# Supplementary Note: Sequential Variants of a Minibinder Against a Pseudonocardia Tautomerase Family Protein

The target was a tautomerase family protein from Pseudonocardia; the sequence used may be one domain of it.

Target sequence: MPFYQCTTQAGLLTDGQKADLAREITRIHCAATGAPESFVTVSYHEVSPADLYVAGEPSSASRITGLIRAGRPESVTLELLTGISHAWTTVTGRPESDIACFLQEIDARHVMEGGRVLPRPGEEQRWLAHQN

Starting binder, a 93-residue minibinder: VDYELSEPFRRALQRVFQRAGRLYNRTRDWEAAWALLRRALSELLRSADAGAGDDDGFTPSDRDYLRSLFRYLFDDGEEDEETFERLMRLFNF

Backbone model:
């Protein structure tokens, strides 16, 4: 379920850096949450220099947004934010001032995977019994 | 059957599945992670069933869910890696 989108200037990251960062985001998410790696999606949205603004000016800043399951402890959320921000600086060699990371929590009932809406806490056994 | 789960119970259950998933992710030893899951859920179930003198904040619905889940996983289910990963998908996604 978790979906991370990295917005950055076109050409800022090499293909190798994209692969390394995607692998690190996956590792960090799974270490923090216990989720299997197969759940984690990382995508890149590259923009032209004219399409990203900070303080009303064109900027080469990067932004990482993650959609994650609602209801995780705040300590897990902090571990994700801290780890992903650090991984970005390590992989890219760029300063932390160039990156901001965001997490958006989403209710399981607002997620469909494989044609099935995900279960709320307490609905898992009924969901498993359906076996679709 | 759907259950209304209390906050304390949801947190306790989440911690159990998080521990098992973290062990699996670190070691890739699904059998060890499954054994951890079974032991931790057994301990939680024993605590819930002994609740005559203890106030753990668990409701009757929490206890019913835990008993049903334990039977589903360990009495009736297959113990294999595919099943373990599917559980981690549902409880840790």
């Amino acid at each position: 379920m978790p979906f991370y989108q990295c917005t950055t200037q076109a050409g800022l990251l090499t293909d190798g850096q994209k692969a390394d960062l995607a692998r690190e985001i996956t590792r960090i998410h799974c270490a923090a949450t216990g989720a299997p790696e197969s759940f984690v999606t990382v995508s890149y949205h590259e923009v032209s220099p004219a399409d990203l603004y900070v303080a009303g000016e064109p900027s080469s800043a990067s932004r990482i947004t993650g959609l994650i399951r609602a209801g995780r402890p705040e300590s897990v959320t902090l571990e994700l934010l801290t780890g992903i921000s650090h991984a970005w600086t390590t992989v890219t060699g760029r300063p932390e001032s160039d990156i901001a990371c965001f997490l958006q929590e989403i209710d399981a009932r607002h997620v469909m995977e494989g044609g099935r809406v995900l279960p709320r806490p307490g609905e898992e056994q009924r969901w498993l019994a359906h076996q679709n | 059957v759907d259950y209304e789960l209390s906050e304390p119970f949801r947190r306790a259950l989440q911690r159990v599945f998080q521990r098992a998933g973290r062990l699996y992710n670190r070691t890739r030893d699904w059998e060890a992670a499954w054994a951890l899951l079974r032991r931790a859920l057994s301990e939680l179930l024993r605590s819930a069933d002994a609740g005559a003198g203890d106030d753990d904040g668990f409701t009757p619905s929490d206890r019913d869910y835990l008993r049903s889940l334990f039977r589903y996983l360990f009495d009736d289910g297959e113990e294999d890696e595919e099943t373990f990963e599917r559980l981690m998908r549902l409880f840790n996604f």

The structures were predicted, and each effect on binding was a computational judgement drawn from how a structure prediction model rated the interface; nothing was measured.

## 1. Asn92Leu and Phe93Trp

These swaps sat at the binder's C-terminus, at the end of helix 4 and in the loop after it. The double variant was predicted to gain affinity for the target, and it became the baseline. The starting design had no reliable placement on the target, so its earlier contacts could not be read. In the variant, Leu92 lay against the target's Gly34 and Ala35, and its backbone hydrogen-bonded to Arg72. Trp93 sat against the target's Arg69, Ala108, Val111 and Leu118. The likely benefit was more nonpolar and aromatic surface at a largely nonpolar site.

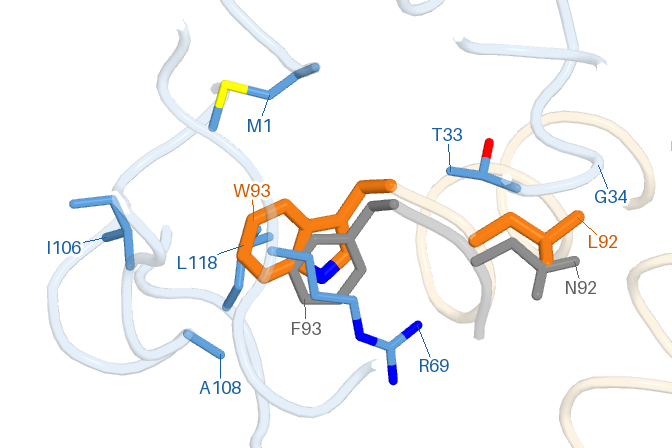
Close-up of Asn92Leu and Phe93Trp with target residues Met1, Thr33, Gly34, Arg69, Ile106, Ala108 and Leu118; old side chains are gray, new ones orange and target residues blue. Here and below, any dashes link polar atoms that lie close in one sampled model; the description keeps to bonds found in a majority of the models.

## 2. Arg11Lys and Glu85Arg

Arg11Lys (helix 1) and Glu85Arg (helix 4) in the binder were expected to leave affinity intact, and the baseline stood. Arg11 had hydrogen-bonded to the backbone of the target's Gly71 and rested on Pro73; Lys11 held no lasting contact. Residue 85 only grazed the target's Phe39 either way. Contacts gained elsewhere, including a salt bridge from the binder's Arg28 to the target's Glu37, may have offset the loss.

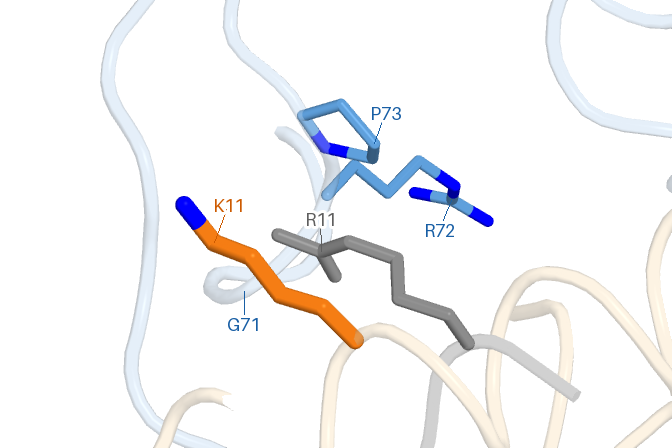
Close-up of Arg11Lys with target residues Gly71, Arg72 and Pro73.

## 3. Arg11Tyr and Gln18Gly

Both swaps were in helix 1. The variant was predicted to leave the binder much better able to bind the target, and it became the baseline. Tyr11 gave up Arg11's hydrogen bond to Gly71 but lay against the target's Arg72 and Pro73, while the binder's Gln14 now hydrogen-bonded to the Gly71 backbone. Gly18 only skimmed Thr33 and Gly34, where Gln18 had rested on Thr33. An aromatic ring plausibly suited the proline, though the two swaps were not separated.

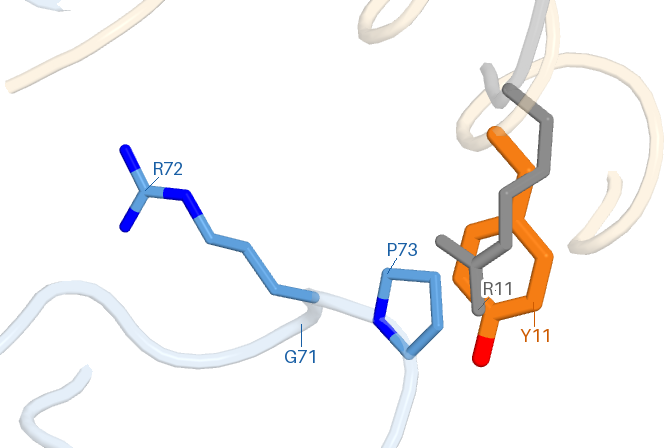
Close-up of Arg11Tyr with target residues Gly71, Arg72 and Pro73.

## 4. Asp2Leu and Tyr65Phe

Predicted binding strength for this variant, altered in the N-terminal loop and helix 3, was lower than for the baseline, which was kept. Asp2 had formed a salt bridge with the target's Arg126 despite the like charge of nearby Glu123; Leu2 touched both residues without the bridge. Phe65 still rested on Gly122 but, lacking a hydroxyl, lost Tyr65's hydrogen bond to Glu124. That lost polar contact may have contributed, as may the loss of the backbone hydrogen bond between the binder's Tyr3 and Gly122.

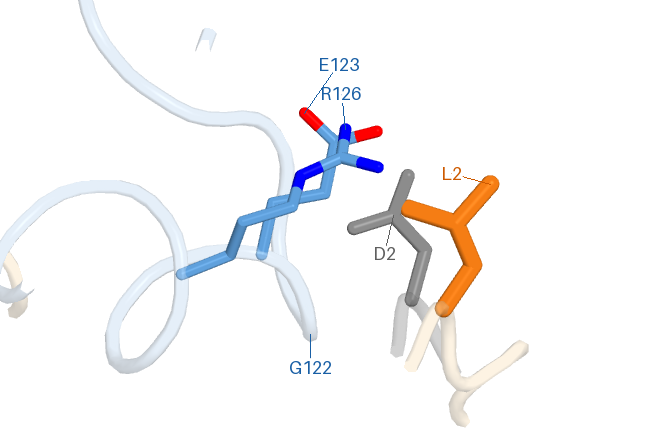
Close-up of Asp2Leu with target residues Gly122, Glu123 and Arg126.

## 5. Tyr3Glu and Ser68Gly

It was the Tyr3Glu and Ser68Gly variant whose binding was assessed next, and that binding was predicted to be weaker than the baseline's, which was retained. In the N-terminal loop, Tyr3 had shared a backbone-to-backbone hydrogen bond with the target's Gly122; Glu3 only brushed that residue. In helix 3, Ser68 had hydrogen-bonded to Gln125, which Gly68, having no side chain, could not do. Lost hydrogen bonding at both positions is a reasonable explanation, with the shares unknown.

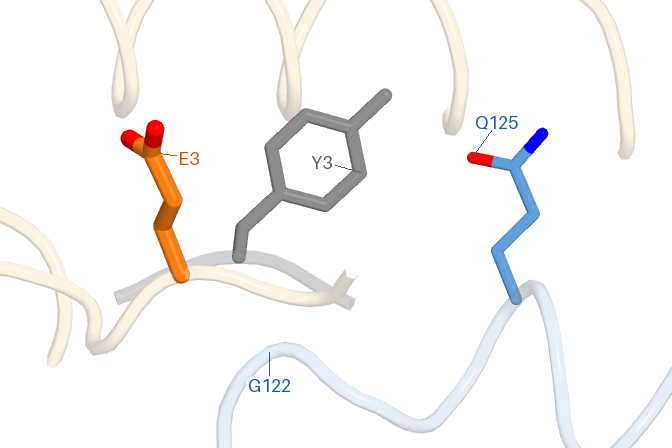
Close-up of Tyr3Glu with target residues Gly122 and Gln125.

## 6. Asp2Val and Arg86Leu

The computed binding call for Asp2Val with Arg86Leu was no change, so the baseline stayed. Val2 kept contact with the target's Glu123 and Arg126 but lost the salt bridge to Arg126. In helix 4, Arg86 had only grazed Leu128, whereas Leu86 lay against Trp127 and Leu128. The new nonpolar contact may have compensated for the missing bridge, or neither may have mattered much.

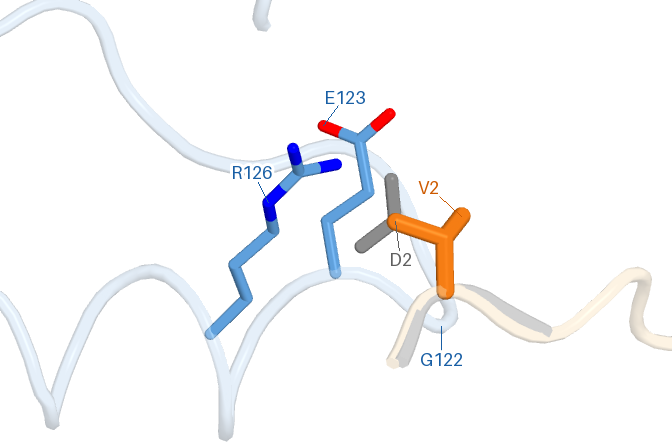
Close-up of Asp2Val with target residues Gly122, Glu123 and Arg126.

## 7. Ala32Glu and Arg89Lys

This variant, with swaps in helices 2 and 4, was predicted to gain affinity for the target and became the baseline. Residue 32 had no lasting target contact before or after. Lys89 kept Arg89's salt bridge to the target's Glu113 and its contact with Phe39, but left Met1. Elsewhere, the binder's Asn25 came to rest on Pro36 while Tyr72 lost Gln125. These contacts do not clearly explain the gain.

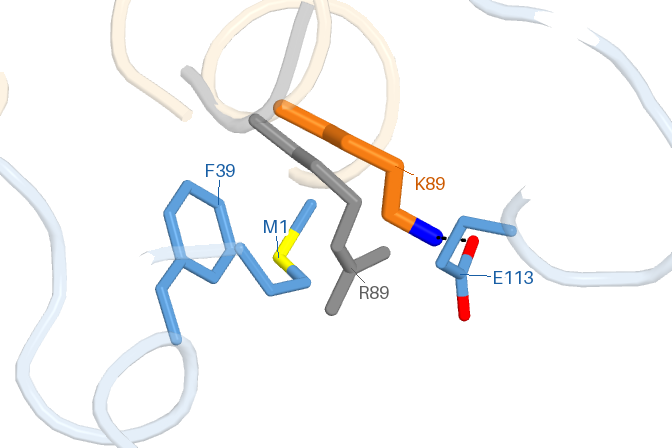
Close-up of Arg89Lys with target residues Met1, Phe39 and Glu113.

## 8. Asp2Tyr and Tyr11Leu

Asp2Tyr and Tyr11Leu in the binder were expected to lower affinity, and the baseline was kept. Tyr2 stayed against the target's Glu123 but lost both the contact and the salt bridge with Arg126. Leu11 still rested on Pro73, though without an aromatic ring. Since Asp2Val had lost the same bridge at no predicted cost, that loss alone is a weak explanation; the missing ring at position 11 may have counted.

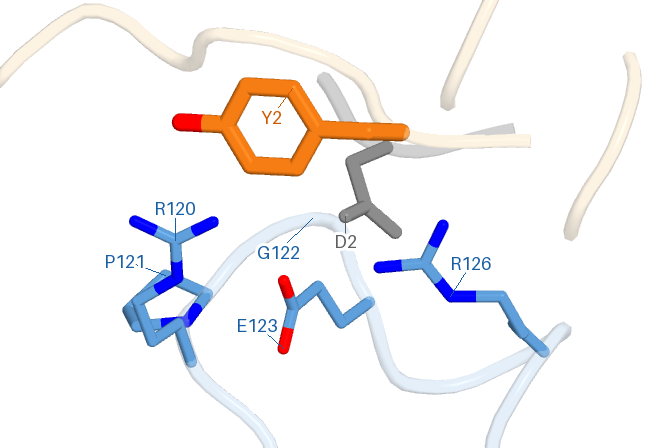
Close-up of Asp2Tyr with target residues Arg120, Pro121, Gly122, Glu123 and Arg126.

## 9. Asp2Glu and Leu69Val

The variant was predicted to leave the binder less able to bind the target, so the baseline remained. Glu2 preserved every listed contact of Asp2: the salt bridge with the target's Arg126, and the nearness to like-charged Glu123. In helix 3, Leu69 had lain against Gln125, which the smaller Val69 only skimmed. Reduced nonpolar reach at position 69 is the more visible candidate, although the swaps were tested together.

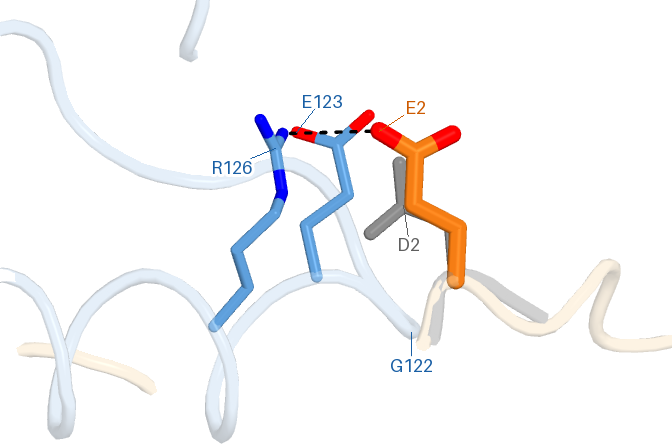
Close-up of Asp2Glu with target residues Gly122, Glu123 and Arg126.

## 10. Tyr3His and Tyr11Glu

Predicted binding strength for this variant was far lower than for the baseline, which was retained. His3 lost the backbone hydrogen bond to the target's Gly122 and only brushed Pro121 and Gly122. Glu11 still touched Pro73, but the binder's Gln14 lost its hydrogen bond to the Gly71 backbone. Replacing an aromatic ring with a charged group beside proline was probably unfavorable, with the change at position 3 possibly adding to the harm.

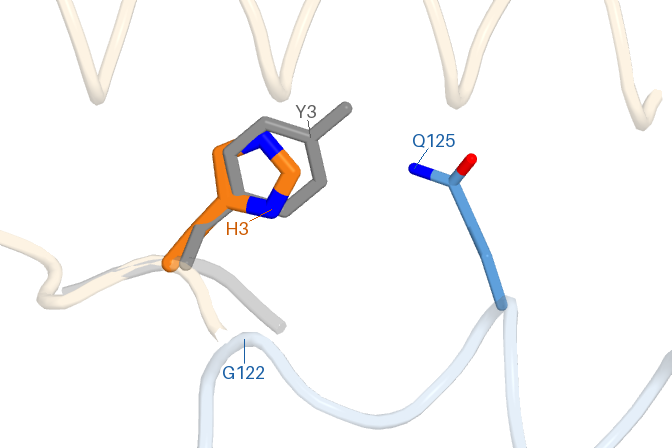
Close-up of Tyr3His with target residues Gly122 and Gln125.

## 11. Asp2Arg and Arg86Thr

It was the Asp2Arg and Arg86Thr variant whose binding was judged here, and that binding was predicted to be on par with the baseline's, which stood. Arg2 reversed the charge and changed partners, bridging to the target's Glu123 while sitting near like-charged Arg120. Thr86 gave up Arg86's hydrogen bond to Gln131 and rested on Trp127. The mixed charges on this part of the target may explain why either sign was tolerated.

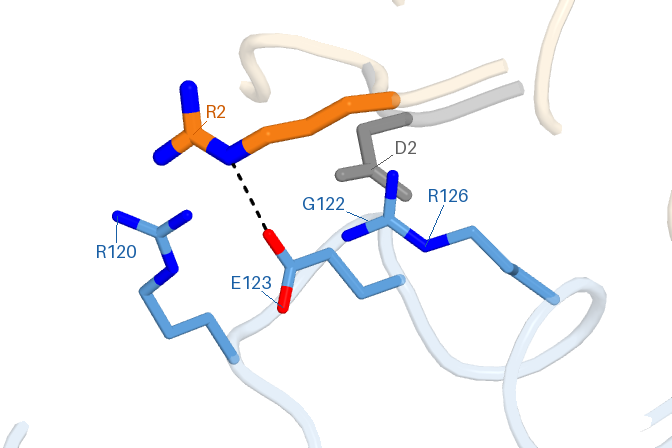
Close-up of Asp2Arg with target residues Arg120, Gly122, Glu123 and Arg126.

## 12. Tyr65Glu and Leu69Glu

The computed binding call for this helix 3 pair was a large loss, and the baseline was kept. Tyr65 had rested on the target's Gly122 and hydrogen-bonded to Glu124; Glu65 only grazed Gln125. Glu69 likewise skimmed Gln125 and Arg126, where Leu69 had made firmer contact with Gln125. The binder's Asp2 also lost its contacts with Glu123 and Arg126. Adding negative charge near the target's Glu123 and Glu124 was probably unfavorable.

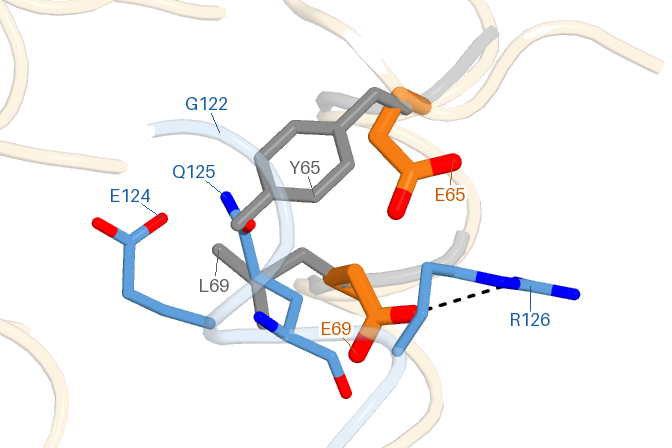
Close-up of Tyr65Glu and Leu69Glu with target residues Gly122, Glu124, Gln125 and Arg126.

## 13. Val1Gln and Leu90Ala

This variant, altered at the N-terminus and in helix 4, was predicted to gain affinity for the target and became the baseline. Residue 1 only brushed Gly122 and Arg126 in both versions. Ala90 kept contact with the target's Glu124, Trp127 and Leu128 but lost Pro119 and the backbone hydrogen bond to Arg69. Nearby, the binder's Arg86 hydrogen-bonded to the Leu128 backbone and Lys89 reached Trp127. The smaller residue may have given these neighbors room.

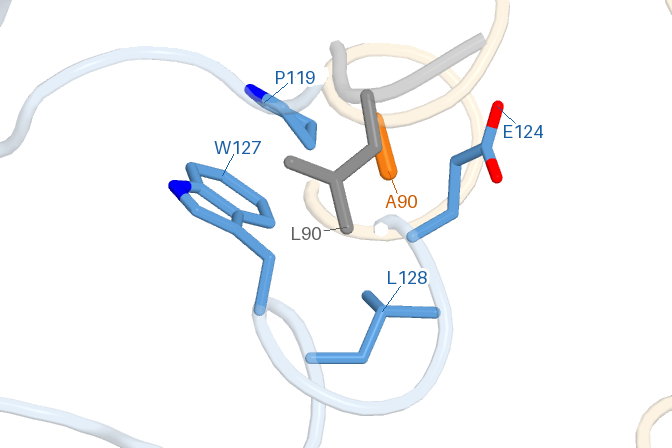
Close-up of Leu90Ala with target residues Pro119, Glu124, Trp127 and Leu128.

## 14. Asn25Lys and Leu87Ile

Asn25Lys (helix 1) and Leu87Ile (helix 4) in the binder were expected to lower affinity, leaving the baseline in place. Asn25 had hydrogen-bonded to the backbone of the target's Ala35 and Glu37 and rested on Pro36. Lys25 instead bridged to Glu37, while the binder's Arg28 lost its own bridge to that residue. One salt bridge thus seemingly replaced another, at the cost of hydrogen bonds. Ile87 touched Leu128 more firmly than Leu87 had.

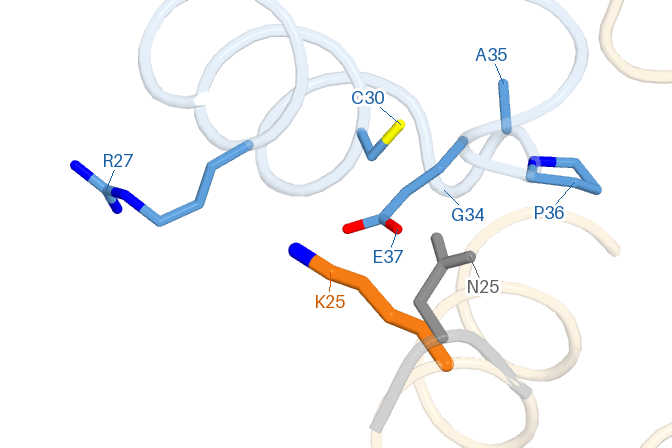
Close-up of Asn25Lys with target residues Arg27, Cys30, Gly34, Ala35, Pro36 and Glu37.

## 15. Arg10Gln and Ser61Glu

The variant was predicted to leave the binder just as able to bind the target, and the baseline stood. In helix 1, Gln10 rested on the target's Pro121 as Arg10 had, suggesting that the positive charge was not needed there. Residue 61, in helix 3, made no lasting target contact in either form.

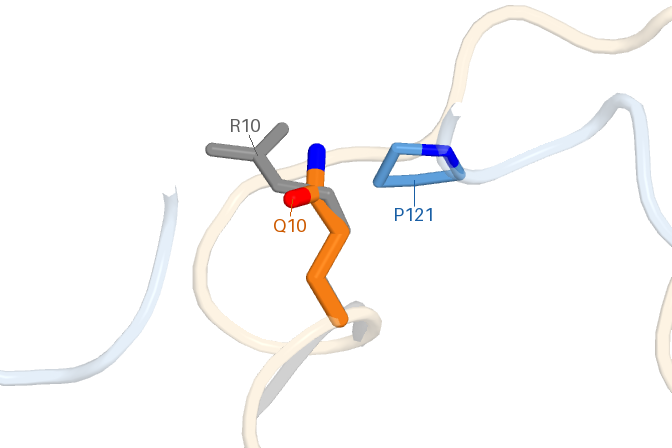
Close-up of Arg10Gln with target residue Pro121.

## 16. Arg28Lys and Arg86Leu

Predicted binding strength for this variant was level with the baseline, which was kept. In the loop after helix 1, Lys28 preserved the salt bridge to the target's Glu37, as expected for a like-charged replacement. Leu86 lost Arg86's hydrogen bond to the Leu128 backbone and moved onto Trp127. The binder's Trp93 also lost a hydrogen bond to the Pro119 backbone, without a visible predicted penalty.

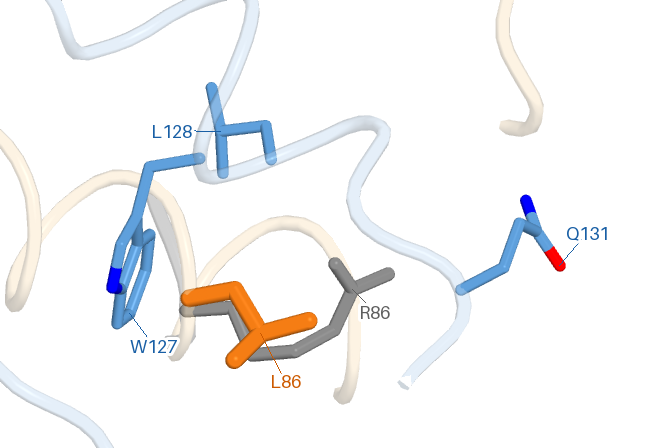
Close-up of Arg86Leu with target residues Trp127, Leu128 and Gln131.

## 17. Arg86Glu and Leu92Phe

It was the Arg86Glu and Leu92Phe variant, altered twice in helix 4, whose binding was assessed here, and that binding was predicted to be weaker than the baseline's, which was retained. Glu86 exchanged its contacts with Leu128 for a salt bridge to the target's Arg116. Phe92 touched Thr33, Gly34 and Ala35 but lost the backbone hydrogen bond to Arg72. The larger ring may have fitted less well, though Arg86Glu could share the blame.

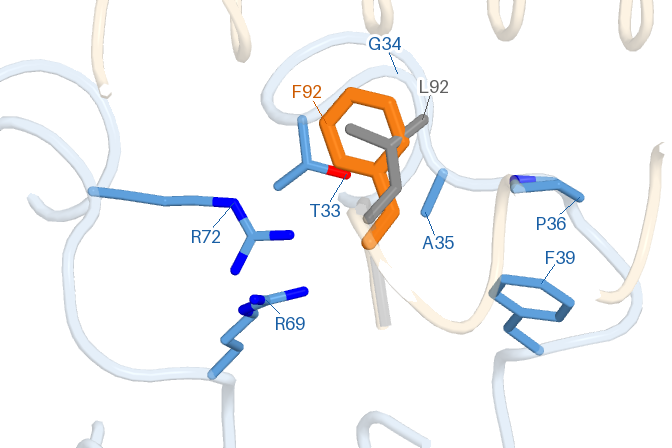
Close-up of Leu92Phe with target residues Thr33, Gly34, Ala35, Pro36, Phe39, Arg69 and Arg72.

## 18. Arg22Glu and Tyr65His

The computed binding call for this pair, in helices 1 and 3, was a loss, so the baseline remained. Arg22 had hydrogen-bonded to the backbone of the target's Ala31 and Ala32 and rested on Gly34; Glu22 only skimmed this region. His65 lost Tyr65's hydrogen bond to Glu124 and merely brushed Gly122 and Gln125. Weakened polar contacts at both sites offer a plausible cause that cannot be divided between them.

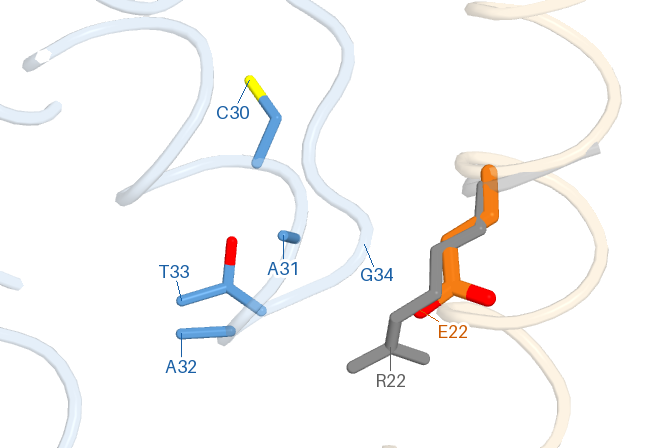
Close-up of Arg22Glu with target residues Cys30, Ala31, Ala32, Thr33 and Gly34.

## 19. Asp2Val and Lys89Arg

This variant, changed in the N-terminal loop and helix 4, was predicted to keep the baseline's affinity, and the baseline stood. Val2 again lost the salt bridge to the target's Arg126 while still touching Glu123 and Arg126. Arg89 matched Lys89 throughout, resting on Phe39 and Trp127 and bridging to Glu113. Position 89 appeared to need a long, positively charged side chain rather than one particular residue.

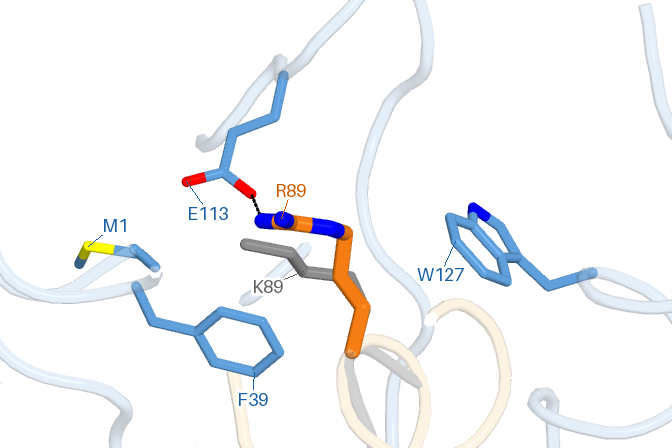
Close-up of Lys89Arg with target residues Met1, Phe39, Glu113 and Trp127.

## The final design

The best design overall was the variant from section 13, with Val1Gln and Leu90Ala added to the earlier accepted swaps. It was predicted to bind far better than the starting design, with a confidently modelled interface.

Final binder sequence: QDYELSEPFRYALQRVFGRAGRLYNRTRDWEEAWALLRRALSELLRSADAGAGDDDGFTPSDRDYLRSLFRYLFDDGEEDEETFERLMKAFLW

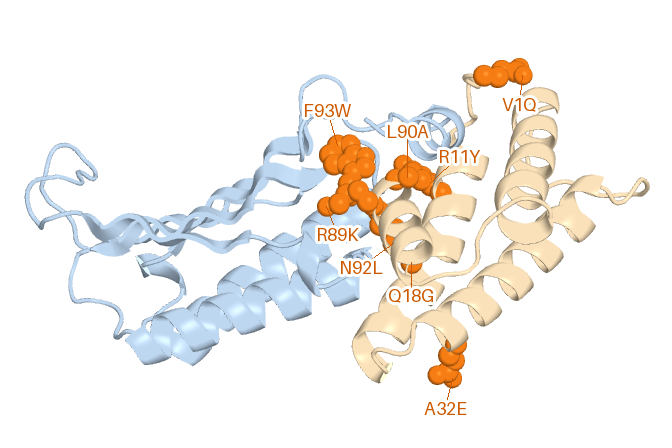
The whole final complex, with the target in pale blue, the binder in pale orange and the side chains that differ from the start as orange spheres.

## What this target wants from a binder

The predictions favor a nonpolar C-terminal end: Leu92 against the target's Ala35, and Trp93 among Met1, Arg69, Ala108, Val111 and Leu118. Phe92 appeared only in a losing pair. Small Ala90 is favored beside Trp127 and Leu128, though it arrived together with Val1Gln.

In helix 3, Tyr65 is best kept: Phe, Glu and His all came in losing pairs, and each lost the hydrogen bond to Glu124. Leu69 and Ser68, both facing Gln125, also seem worth keeping. Acidic side chains at 65 and 69 are best avoided.

In helix 1, an aromatic residue is favored at position 11 beside Pro73, and Glu there looks risky. Arg22 and Asn25 appear useful for hydrogen bonding to the target's backbone around Ala31 to Glu37. Position 28 accepts Arg or Lys opposite Glu37, as position 89 does opposite Glu113.

Tyr3 appears valuable for its backbone hydrogen bond to Gly122. Position 2 looks forgiving, since Val and Arg were tolerated, while the losses with Leu, Tyr and Glu each came with a second swap. Positions 10 and 86 also allow some freedom, although Glu86 appeared in a losing pair. Most swaps were tested in pairs, so these preferences remain provisional.